User: What surface does this 68-residue minibinder cover on its target, a bacterial GNAT family acetyltransferase?

Target sequence: MTDNIHFVQADLSDSKQFEDFWSLLNEYASDIMGGGAALPIERKEQLRMQLPEVRNSYILIAYINDQPAGLANCFTSFSTFNAAPLLNIHDFVVKESFRNKGIALAMLNQIEKYAREKKYCKLTLEVLEGNKRARHLYNTFGFSSYELDPMLGKAIFLDKKLK

Starting binder: SELSSSDWVPPEVAIDEDGNLVIIVEVASPDSFEKVMFKLVRLVEELDLLIVKMRIDEENNTIYLTVR

In silico complex, binder last:
């Protein structure tokens, strides 16, 4: 069996690429490590209209034998201490049936290469402590917990819902 | 670096019809694919190359990594 894998920076104005993006995102949202529940159907059109307006986004789709296999949604933030932009990997998923084929590692290579060309100072992401598979992948690729002084502990992610 | 381990046969290199470099690796066993992929991606990053596409031939335990 031969698997042919390739990568596309998504053009969400292309209807096929948008459908592939949505399918991957909604599957990730349904996964317990992603979101725990499928997205409301109205979110699809909201994303189609609003996401292309987000400046400096990078959306990557991986294909295996022309089937959508992986998705990364990356957004620009800023590091004041480095006086430079950073690229946050907001969503990162490879369909379970296509795991263990190096797709996730190749996707991270794509993202890092893009970030270096755009002169981003770092990549960031959040990962659930219980997601041992993703944590292993990210550590292996070179991600580590943010910490200043080890005695002060590691940074934690907090949010506050606004209505 | 660590690319000559017992997990694989030493890589071969070819050029495709578009002029891209193709790294061809025979993996010692199917259980080694993920470990070999990690080492290959590390090599690609050290060389500042982009993975254009991959082909995985499970029947022959071979990875084709097209880079530029």
């Amino acid at each position: 069996m031969t698997d042919n894998i390739h990568f596309v920076q998504a053009d969400l104005s292309d209807s096929k690429q948008f459908e592939d993006f949505w399918s991957l995102l909604n599957e990730y949202a349904s996964d317990i490590m992603g979101g725990g529940a499928a997205l409301p159907i109205e979110r699809k059109e909201q994303l189609r209209m609003q996401l292309p307006e987000v400046r400096n986004s990078y959306i990557l789709i991986a294909y295996i034998n022309d089937q959508p296999a992986g998705l990364a949604n990356c957004f620009t933030s800023f590091s004041t201490f480095n006086a430079a932009p950073l690229l946050n990997i907001h969503d990162f998923v490879v369909k379970e049936s296509f795991r263990n084929k190096g797709i996730a590692l190749a996707m991270l290579n794509q993202i890092e290469k893009y970030a270096r060309e755009k002169k981003y100072c770092k990549l960031t992401l959040e990962v659930l402590e219980g997601n041992k598979r993703a944590r292993h992948l990210y550590n292996t690729f070179g991600f580590s917990s943010y910490e200043l002084d080890p005695m002060l502990g590691k940074a934690i992610f907090l949010d506050k819902k606004l209505k | 670096s660590e690319l000559s381990s017992s997990d694989w046969v030493p890589p071969e290199v070819a050029i495709d019809e578009d002029g891209n470099l193709v790294i061809i690796v025979e993996v010692a066993s199917p259980d080694s694919f993920e470990k070999v992929m990690f080492k290959l991606v590390r090599l690609v990053e050290e060389l500042d190359l982009l993975i254009v596409k991959m082909r995985i031939d499970e029947e022959n335990n071979t990875i084709y990594l097209t880079v530029r």

Advisor: It covers the target's N-terminal strand and a neighbouring helical face. The binder's third strand pairs with that strand, while its first helix lies against the target's Leu105, Thr140 and Phe141. Every structure and outcome here is computed, not measured. Each variant is compared with the baseline, the best design so far.

User: Predict how Leu50Thr affects complex formation.

Advisor: Leu50, on the binder's third strand, rests against the target's Gln110 and Lys113. Complex formation is predicted to be disfavoured. Threonine reaches only Lys113, and binder Asp48 loses its backbone hydrogen bond to that lysine. The shorter side chain probably covers this patch less well.

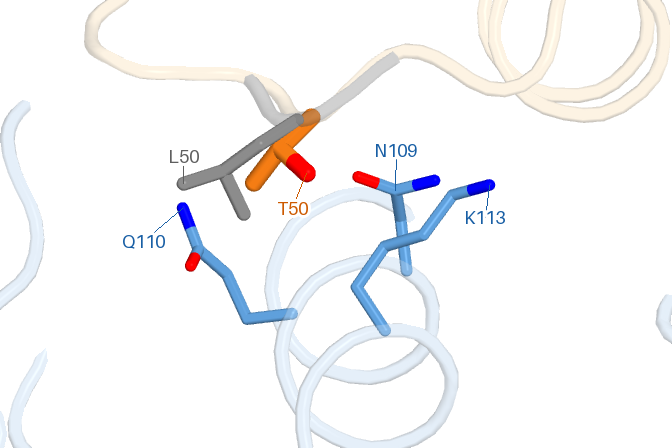
Leu50Thr, with the old side chain in gray, the new one in orange, and target Asn109, Gln110 and Lys113 in blue. These views use one predicted model apiece and draw its polar contacts as dashes; the text goes by what most predictions agree on, which may be fewer bonds.

User: Tag the variant combining Phe38Thr and Leu49Tyr as better, worse or a tie.

Advisor: Helix residue Phe38 contacts target Leu105 and Thr140, and loop residue Leu49 makes a backbone hydrogen bond to target Asn109. Far worse, by prediction. No reliable bound arrangement emerges. Lost hydrophobic cover or added loop bulk could be responsible, but the swaps cannot be separated.

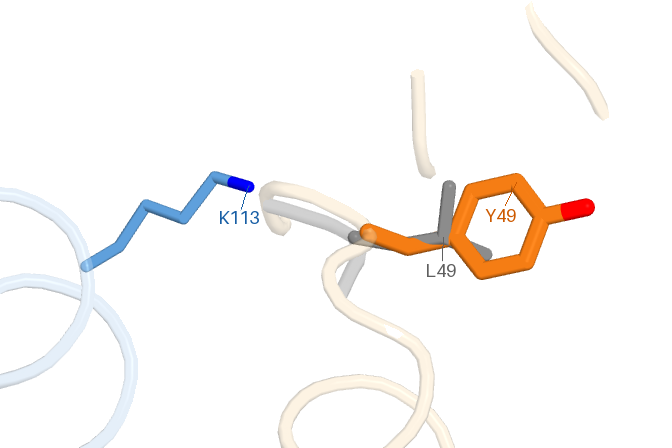
Leu49Tyr overlaid on the baseline pose, beside target Lys113.

User: Tell me if Leu49Lys with Glu58Asp compromises binding.

Advisor: Leu49 has that bond to Asn109. Glu58, in a binder loop, pairs backbones with target Met1, forms a salt bridge with Lys101 and sits near the like-charged Asp3. No, predicted binding is about the same, and the baseline stays. Lys49 only grazes target Asn109 and Lys113, while Asp58 keeps the backbone bond without the bridge, suggesting that the bridge is dispensable.

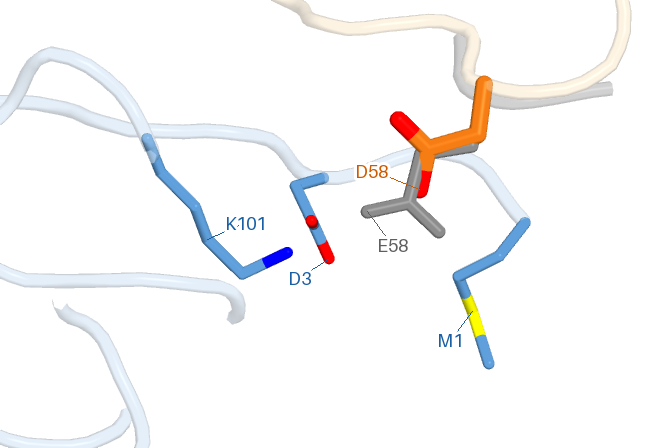
Glu58Asp with target Met1, Asp3 and Lys101.

User: What should Ile51Tyr do to complex formation?

Advisor: Strand residue Ile51 sits against target Ala106 and Asn109, with backbone hydrogen bonds to Asn109 and Gln110. Complex formation is predicted to be strongly disfavoured. The binder cannot be placed with confidence, perhaps because the ring is too large to fit so close to the target helix.

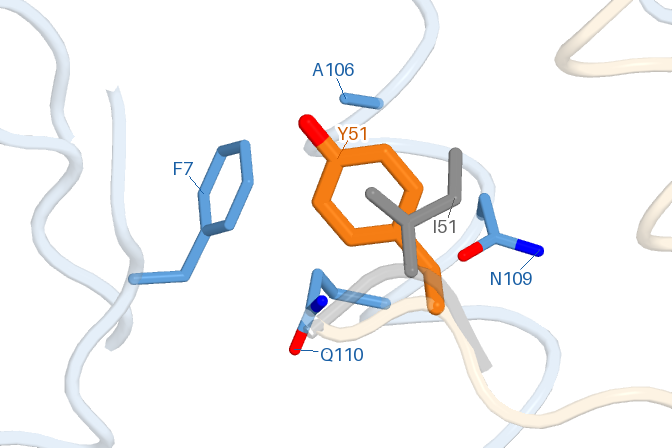
Ile51Tyr overlaid on the baseline pose, with target Phe7, Ala106, Asn109 and Gln110.

User: Is Phe38Trp better, worse or a tie?

Advisor: Phe38 lies on target Leu105 and Thr140. A predicted tie, so phenylalanine stays. Tryptophan keeps both contacts and adds target Leu137. The site seems to accept a larger aromatic without rewarding it.

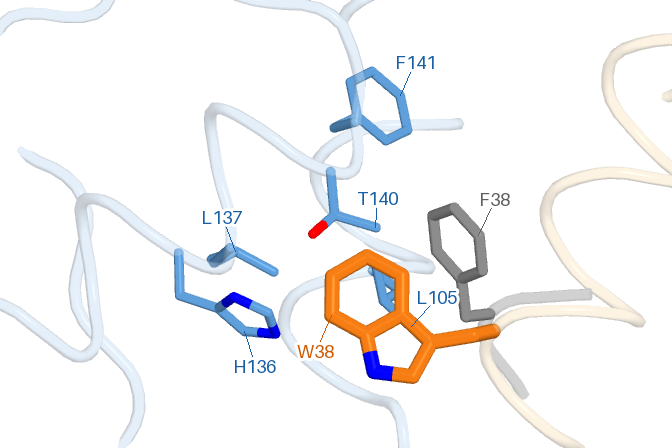
Phe38Trp with target Leu105, His136, Leu137, Thr140 and Phe141.

User: Does Lys53Arg with Glu58Leu compromise binding?

Advisor: Strand residue Lys53 leans on target His6, and Glu58 lies by target Met1, Asp3 and Lys101. No, modelled binding is intact but no better, so neither swap is kept. Arginine only brushes target Ile5 and His6. Leucine retains the Met1 backbone bond and removes both an attraction and a repulsion, which may cancel.

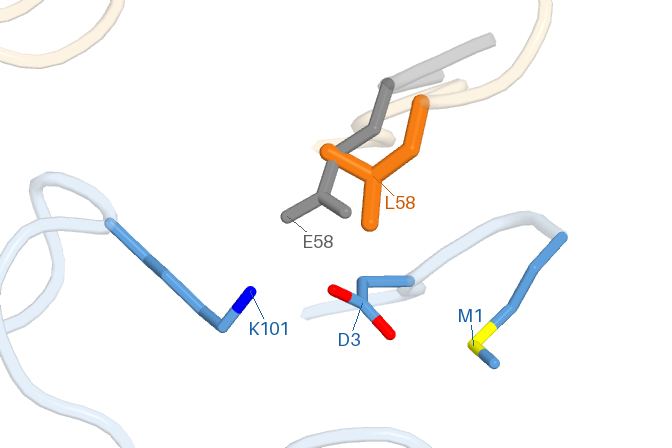
Glu58Leu with target Met1, Asp3 and Lys101.

User: Predict the effect of Ile56Leu on complex formation.

Advisor: Strand residue Ile56 pairs backbones with target Asp3 and touches Ile5 and Lys101. Complex formation is predicted to be favoured, making this the baseline. Leucine keeps the same partners. Binder Glu34 and Glu58 gain packing against target Asn100 and Met1 respectively, while binder Met54 leaves target Ala106. Leucine's different branching may let the binder settle more comfortably.

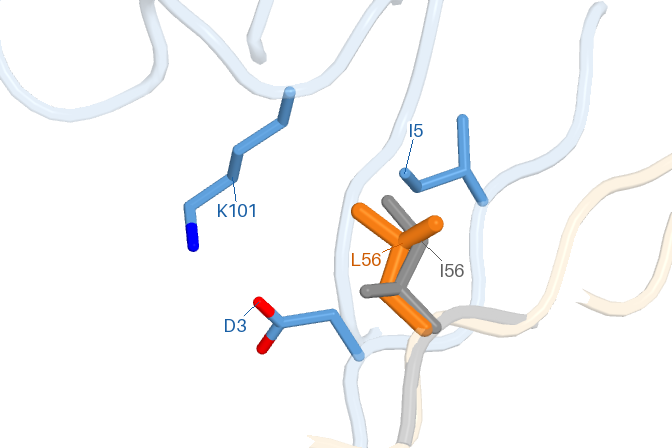
Ile56Leu with target Asp3, Ile5 and Lys101.

User: Tag Asp48Gly: better, worse or tie.

Advisor: Loop residue Asp48 holds target Lys113 through a backbone hydrogen bond and a salt bridge. The prediction is worse. Glycine keeps only the hydrogen bond, and binder Glu58 loses its packing on target Met1. The missing charge pair and a looser loop are plausible causes.

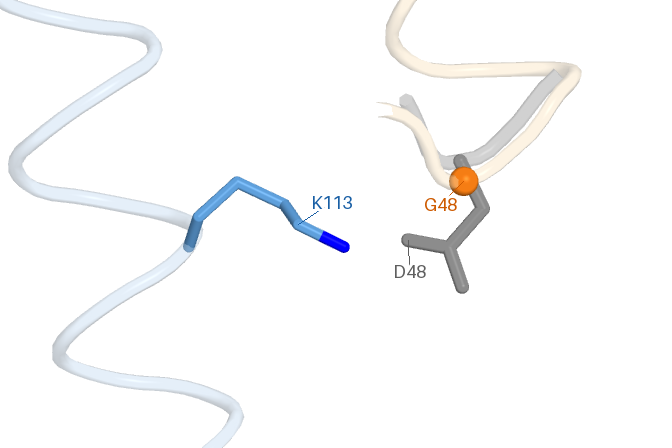
Asp48Gly with target Lys113.

User: Tell me if Val41Ile compromises binding.

Advisor: Val41, on the binder helix, touches target Leu105 and Phe141 in this baseline. The swap is predicted to strengthen binding, and it is carried forward. Isoleucine keeps both contacts, and binder Phe38 gains target His136. The extra carbon probably fills this hydrophobic patch more fully.

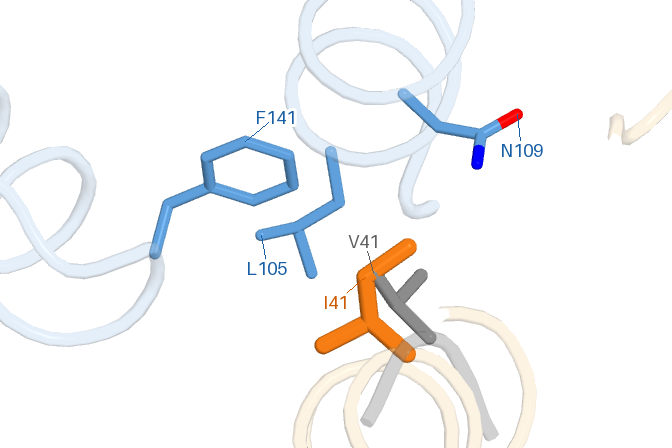
Val41Ile with target Leu105, Asn109 and Phe141.

User: How should Glu34Asp affect complex formation?

Advisor: Helix residue Glu34 touches target Asn100 and forms a salt bridge with Arg133. Complex formation is predicted to be disfavoured. Aspartate keeps Asn100 but loses the bridge, and the binder helix loses contact with target His136, Leu137 and Phe141. Shorter reach may be the cause.

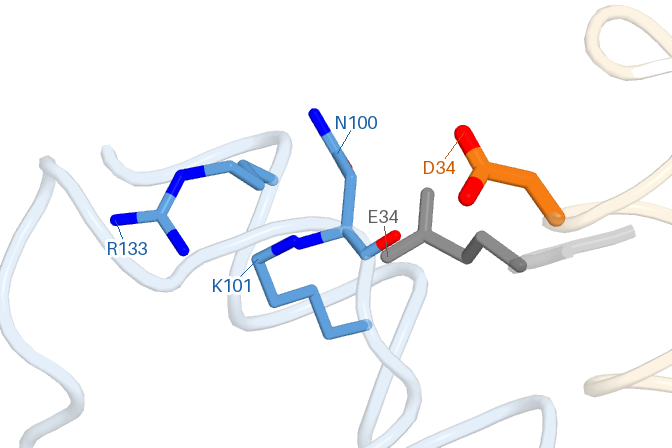
Glu34Asp with target Asn100, Lys101 and Arg133.

User: Better, worse or tie for Glu58Phe?

Advisor: Glu58 now rests on target Met1 and bonds to its backbone, still near Asp3. Worse, as modelled. Phenylalanine keeps those Met1 contacts and meets Asp3. Binder Glu59 gains a hydrogen bond to Met1, while Phe38 loses target Leu137. A bulky ring may suit this polar edge poorly, though the contacts give no clear explanation.

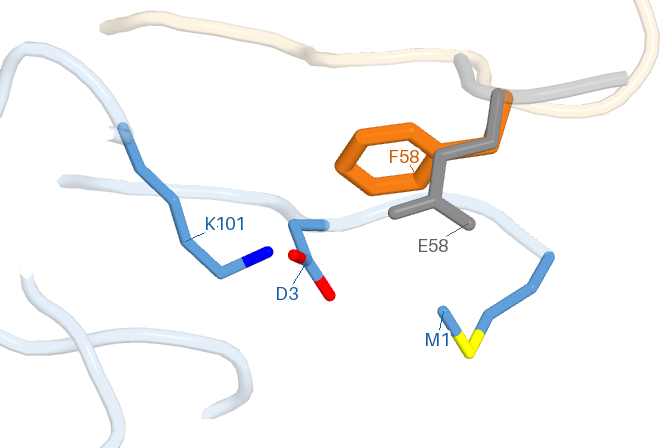
Glu58Phe with target Met1, Asp3 and Lys101.

User: Does Ile51Ser with Met54Asn compromise binding?

Advisor: Ile51 sits against target Ala106 and Asn109. Met54, on the same binder strand, pairs backbones with target Ile5 and touches both it and Gly102. Yes, predicted binding is severely compromised. No dependable pose is found. Making both hydrophobic side chains polar probably undermines the interface core, although neither swap can be blamed alone.

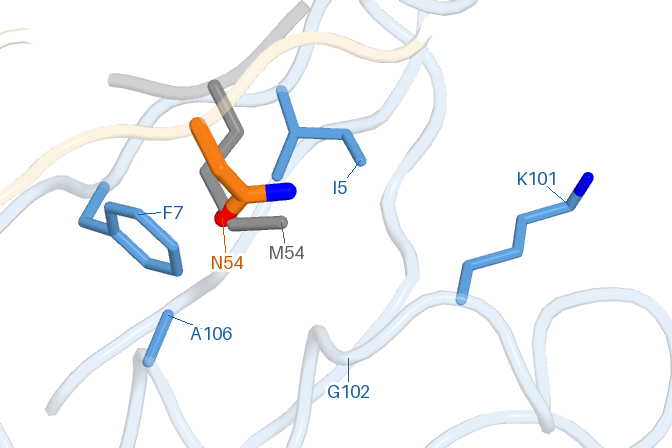
Met54Asn overlaid on the baseline pose, with target Ile5, Phe7, Lys101, Gly102 and Ala106.

User: Predict what Lys53Ile does to complex formation.

Advisor: Lys53 lies against target His6. Complex formation is predicted to be disfavoured. Isoleucine only skims target Asn4 and Ile5, and binder Glu58 loses its hold on target Met1. The arginine variant also loosens the His6 contact yet ties, so losing a long, charged side chain may matter more.

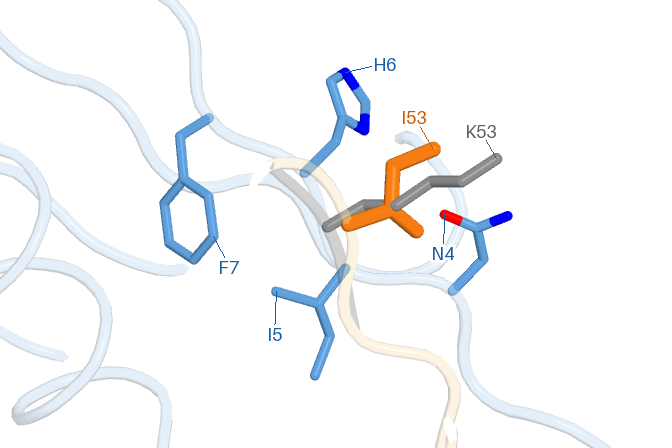
Lys53Ile with target Asn4, Ile5, His6 and Phe7.

User: Tag Met37Leu with Arg55Lys as better, worse or a tie.

Advisor: Helix residue Met37 touches target Gly102, and strand residue Arg55 touches target Thr2 and Asn4. Better, by prediction, so both join the baseline. Leu37 meets target Lys101, and Lys55 keeps only Thr2. Binder Phe38 shifts from target Leu105, His136 and Leu137 to Asn100 and Gly102, and binder Ile41 also reaches Gly102. This repacking may explain the gain, but neither swap earns separate credit.

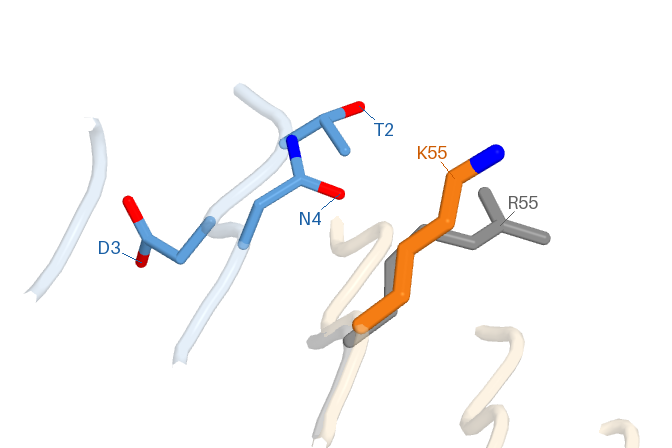
Arg55Lys with target Thr2, Asp3 and Asn4.

User: Tell me if Glu34Asp compromises binding on this baseline.

Advisor: Glu34 now makes only glancing contact with target Asn100. Yes, binding is predicted to be compromised. Aspartate grazes Asn100 too, and binder Phe38 regains target Leu105. The contacts do not explain this result, and with no Arg133 bridge to lose here, that bridge cannot fully account for the preference for glutamate.

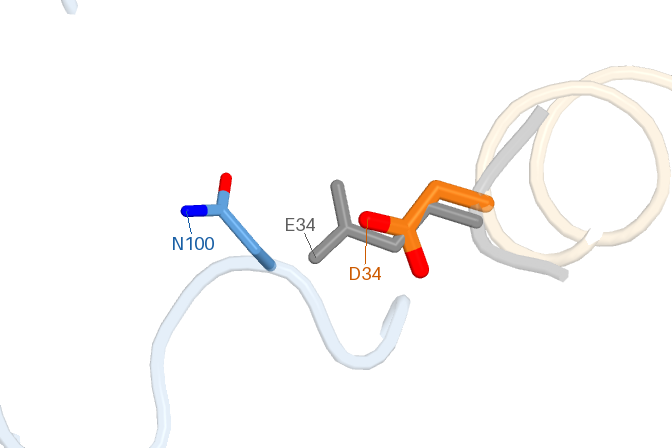
Glu34Asp with target Asn100.

User: What should Leu56Met do to complex formation?

Advisor: Leu56 bonds to the backbone of target Asp3 and nestles against Ile5 and Lys101. Complex formation is predicted to be strongly disfavoured. Methionine keeps these contacts and adds packing on Asp3, while binder Glu58 loses the Lys101 salt bridge it has in this baseline. A flexible, unbranched chain may fit less snugly, but the contacts hardly explain so large a drop.

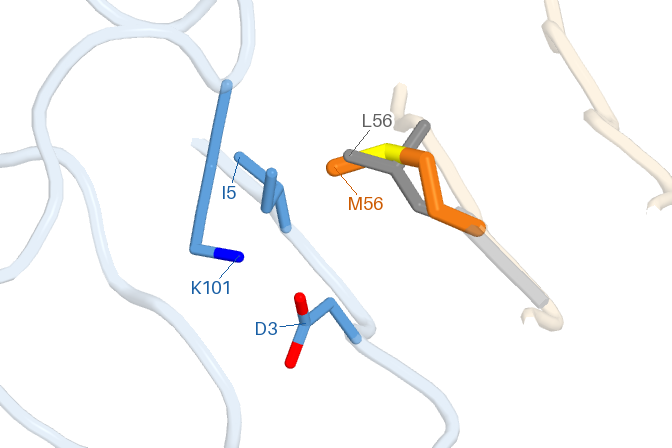
Leu56Met with target Asp3, Ile5 and Lys101.

User: Is Glu45Thr better, worse or a tie?

Advisor: Helix residue Glu45 hydrogen-bonds to target Asn109 and touches Phe141, close to the like-charged Glu112. The prediction is better, and the swap is kept. Threonine preserves the Asn109 and Phe141 contacts, binder Asp48 no longer sits near Glu112, and binder Phe38 regains target Leu105. Relief of charge repulsion is the likely reason.

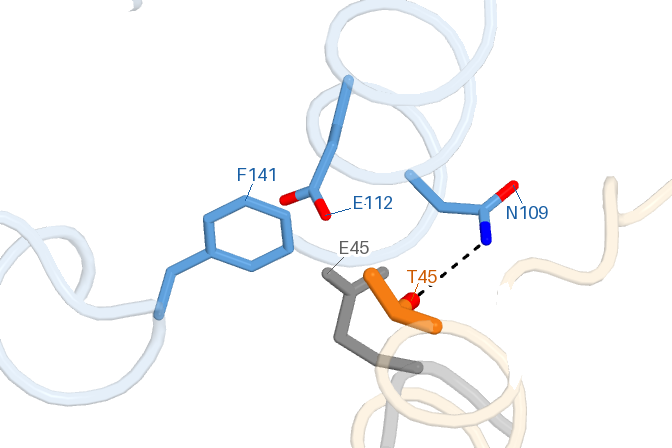
Glu45Thr with target Asn109, Glu112 and Phe141.

User: Which design comes out best overall?

Advisor: The one carrying Met37Leu, Val41Ile, Glu45Thr, Arg55Lys and Ile56Leu. It is predicted to bind far better than the start, with a confidently modelled interface.

Final binder: SELSSSDWVPPEVAIDEDGNLVIIVEVASPDSFEKVLFKLIRLVTELDLLIVKMKLDEENNTIYLTVR

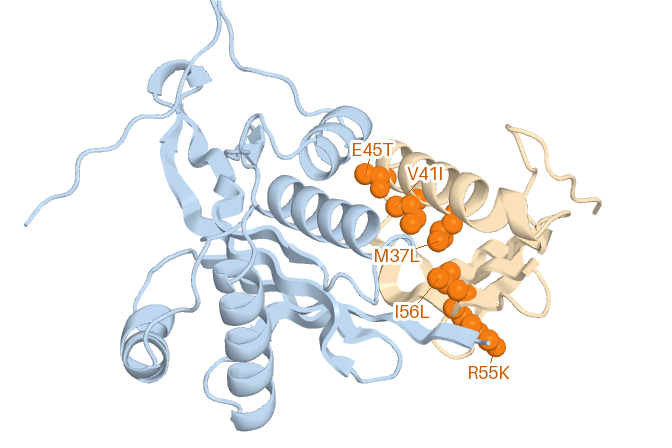
The final complex, with the target in pale blue, the binder in pale orange and the side chains that differ from the start as orange spheres.

User: What does this target want from a binder?

Advisor: The predictions favour backbone pairing from binder positions 54, 56 and 58 to target Ile5, Asp3 and Met1, supported by hydrophobic side chains: leucine at 50, isoleucine at 51, methionine at 54 and leucine at 56. On the binder helix, they favour an aromatic at 38 and isoleucine at 41 over target Gly102 and Leu105, with neutral threonine at 45 near Asn109 and Glu112. Binder Leu37 and Lys55 are supported only as a pair.

Around the rim, they favour glutamate at 34, aspartate at 48 facing target Lys113, and a long basic side chain at 53. They count against tyrosine at 51, polar residues at 51 and 54 together, threonine at 38 combined with tyrosine at 49, threonine at 50, methionine at 56 and phenylalanine at 58.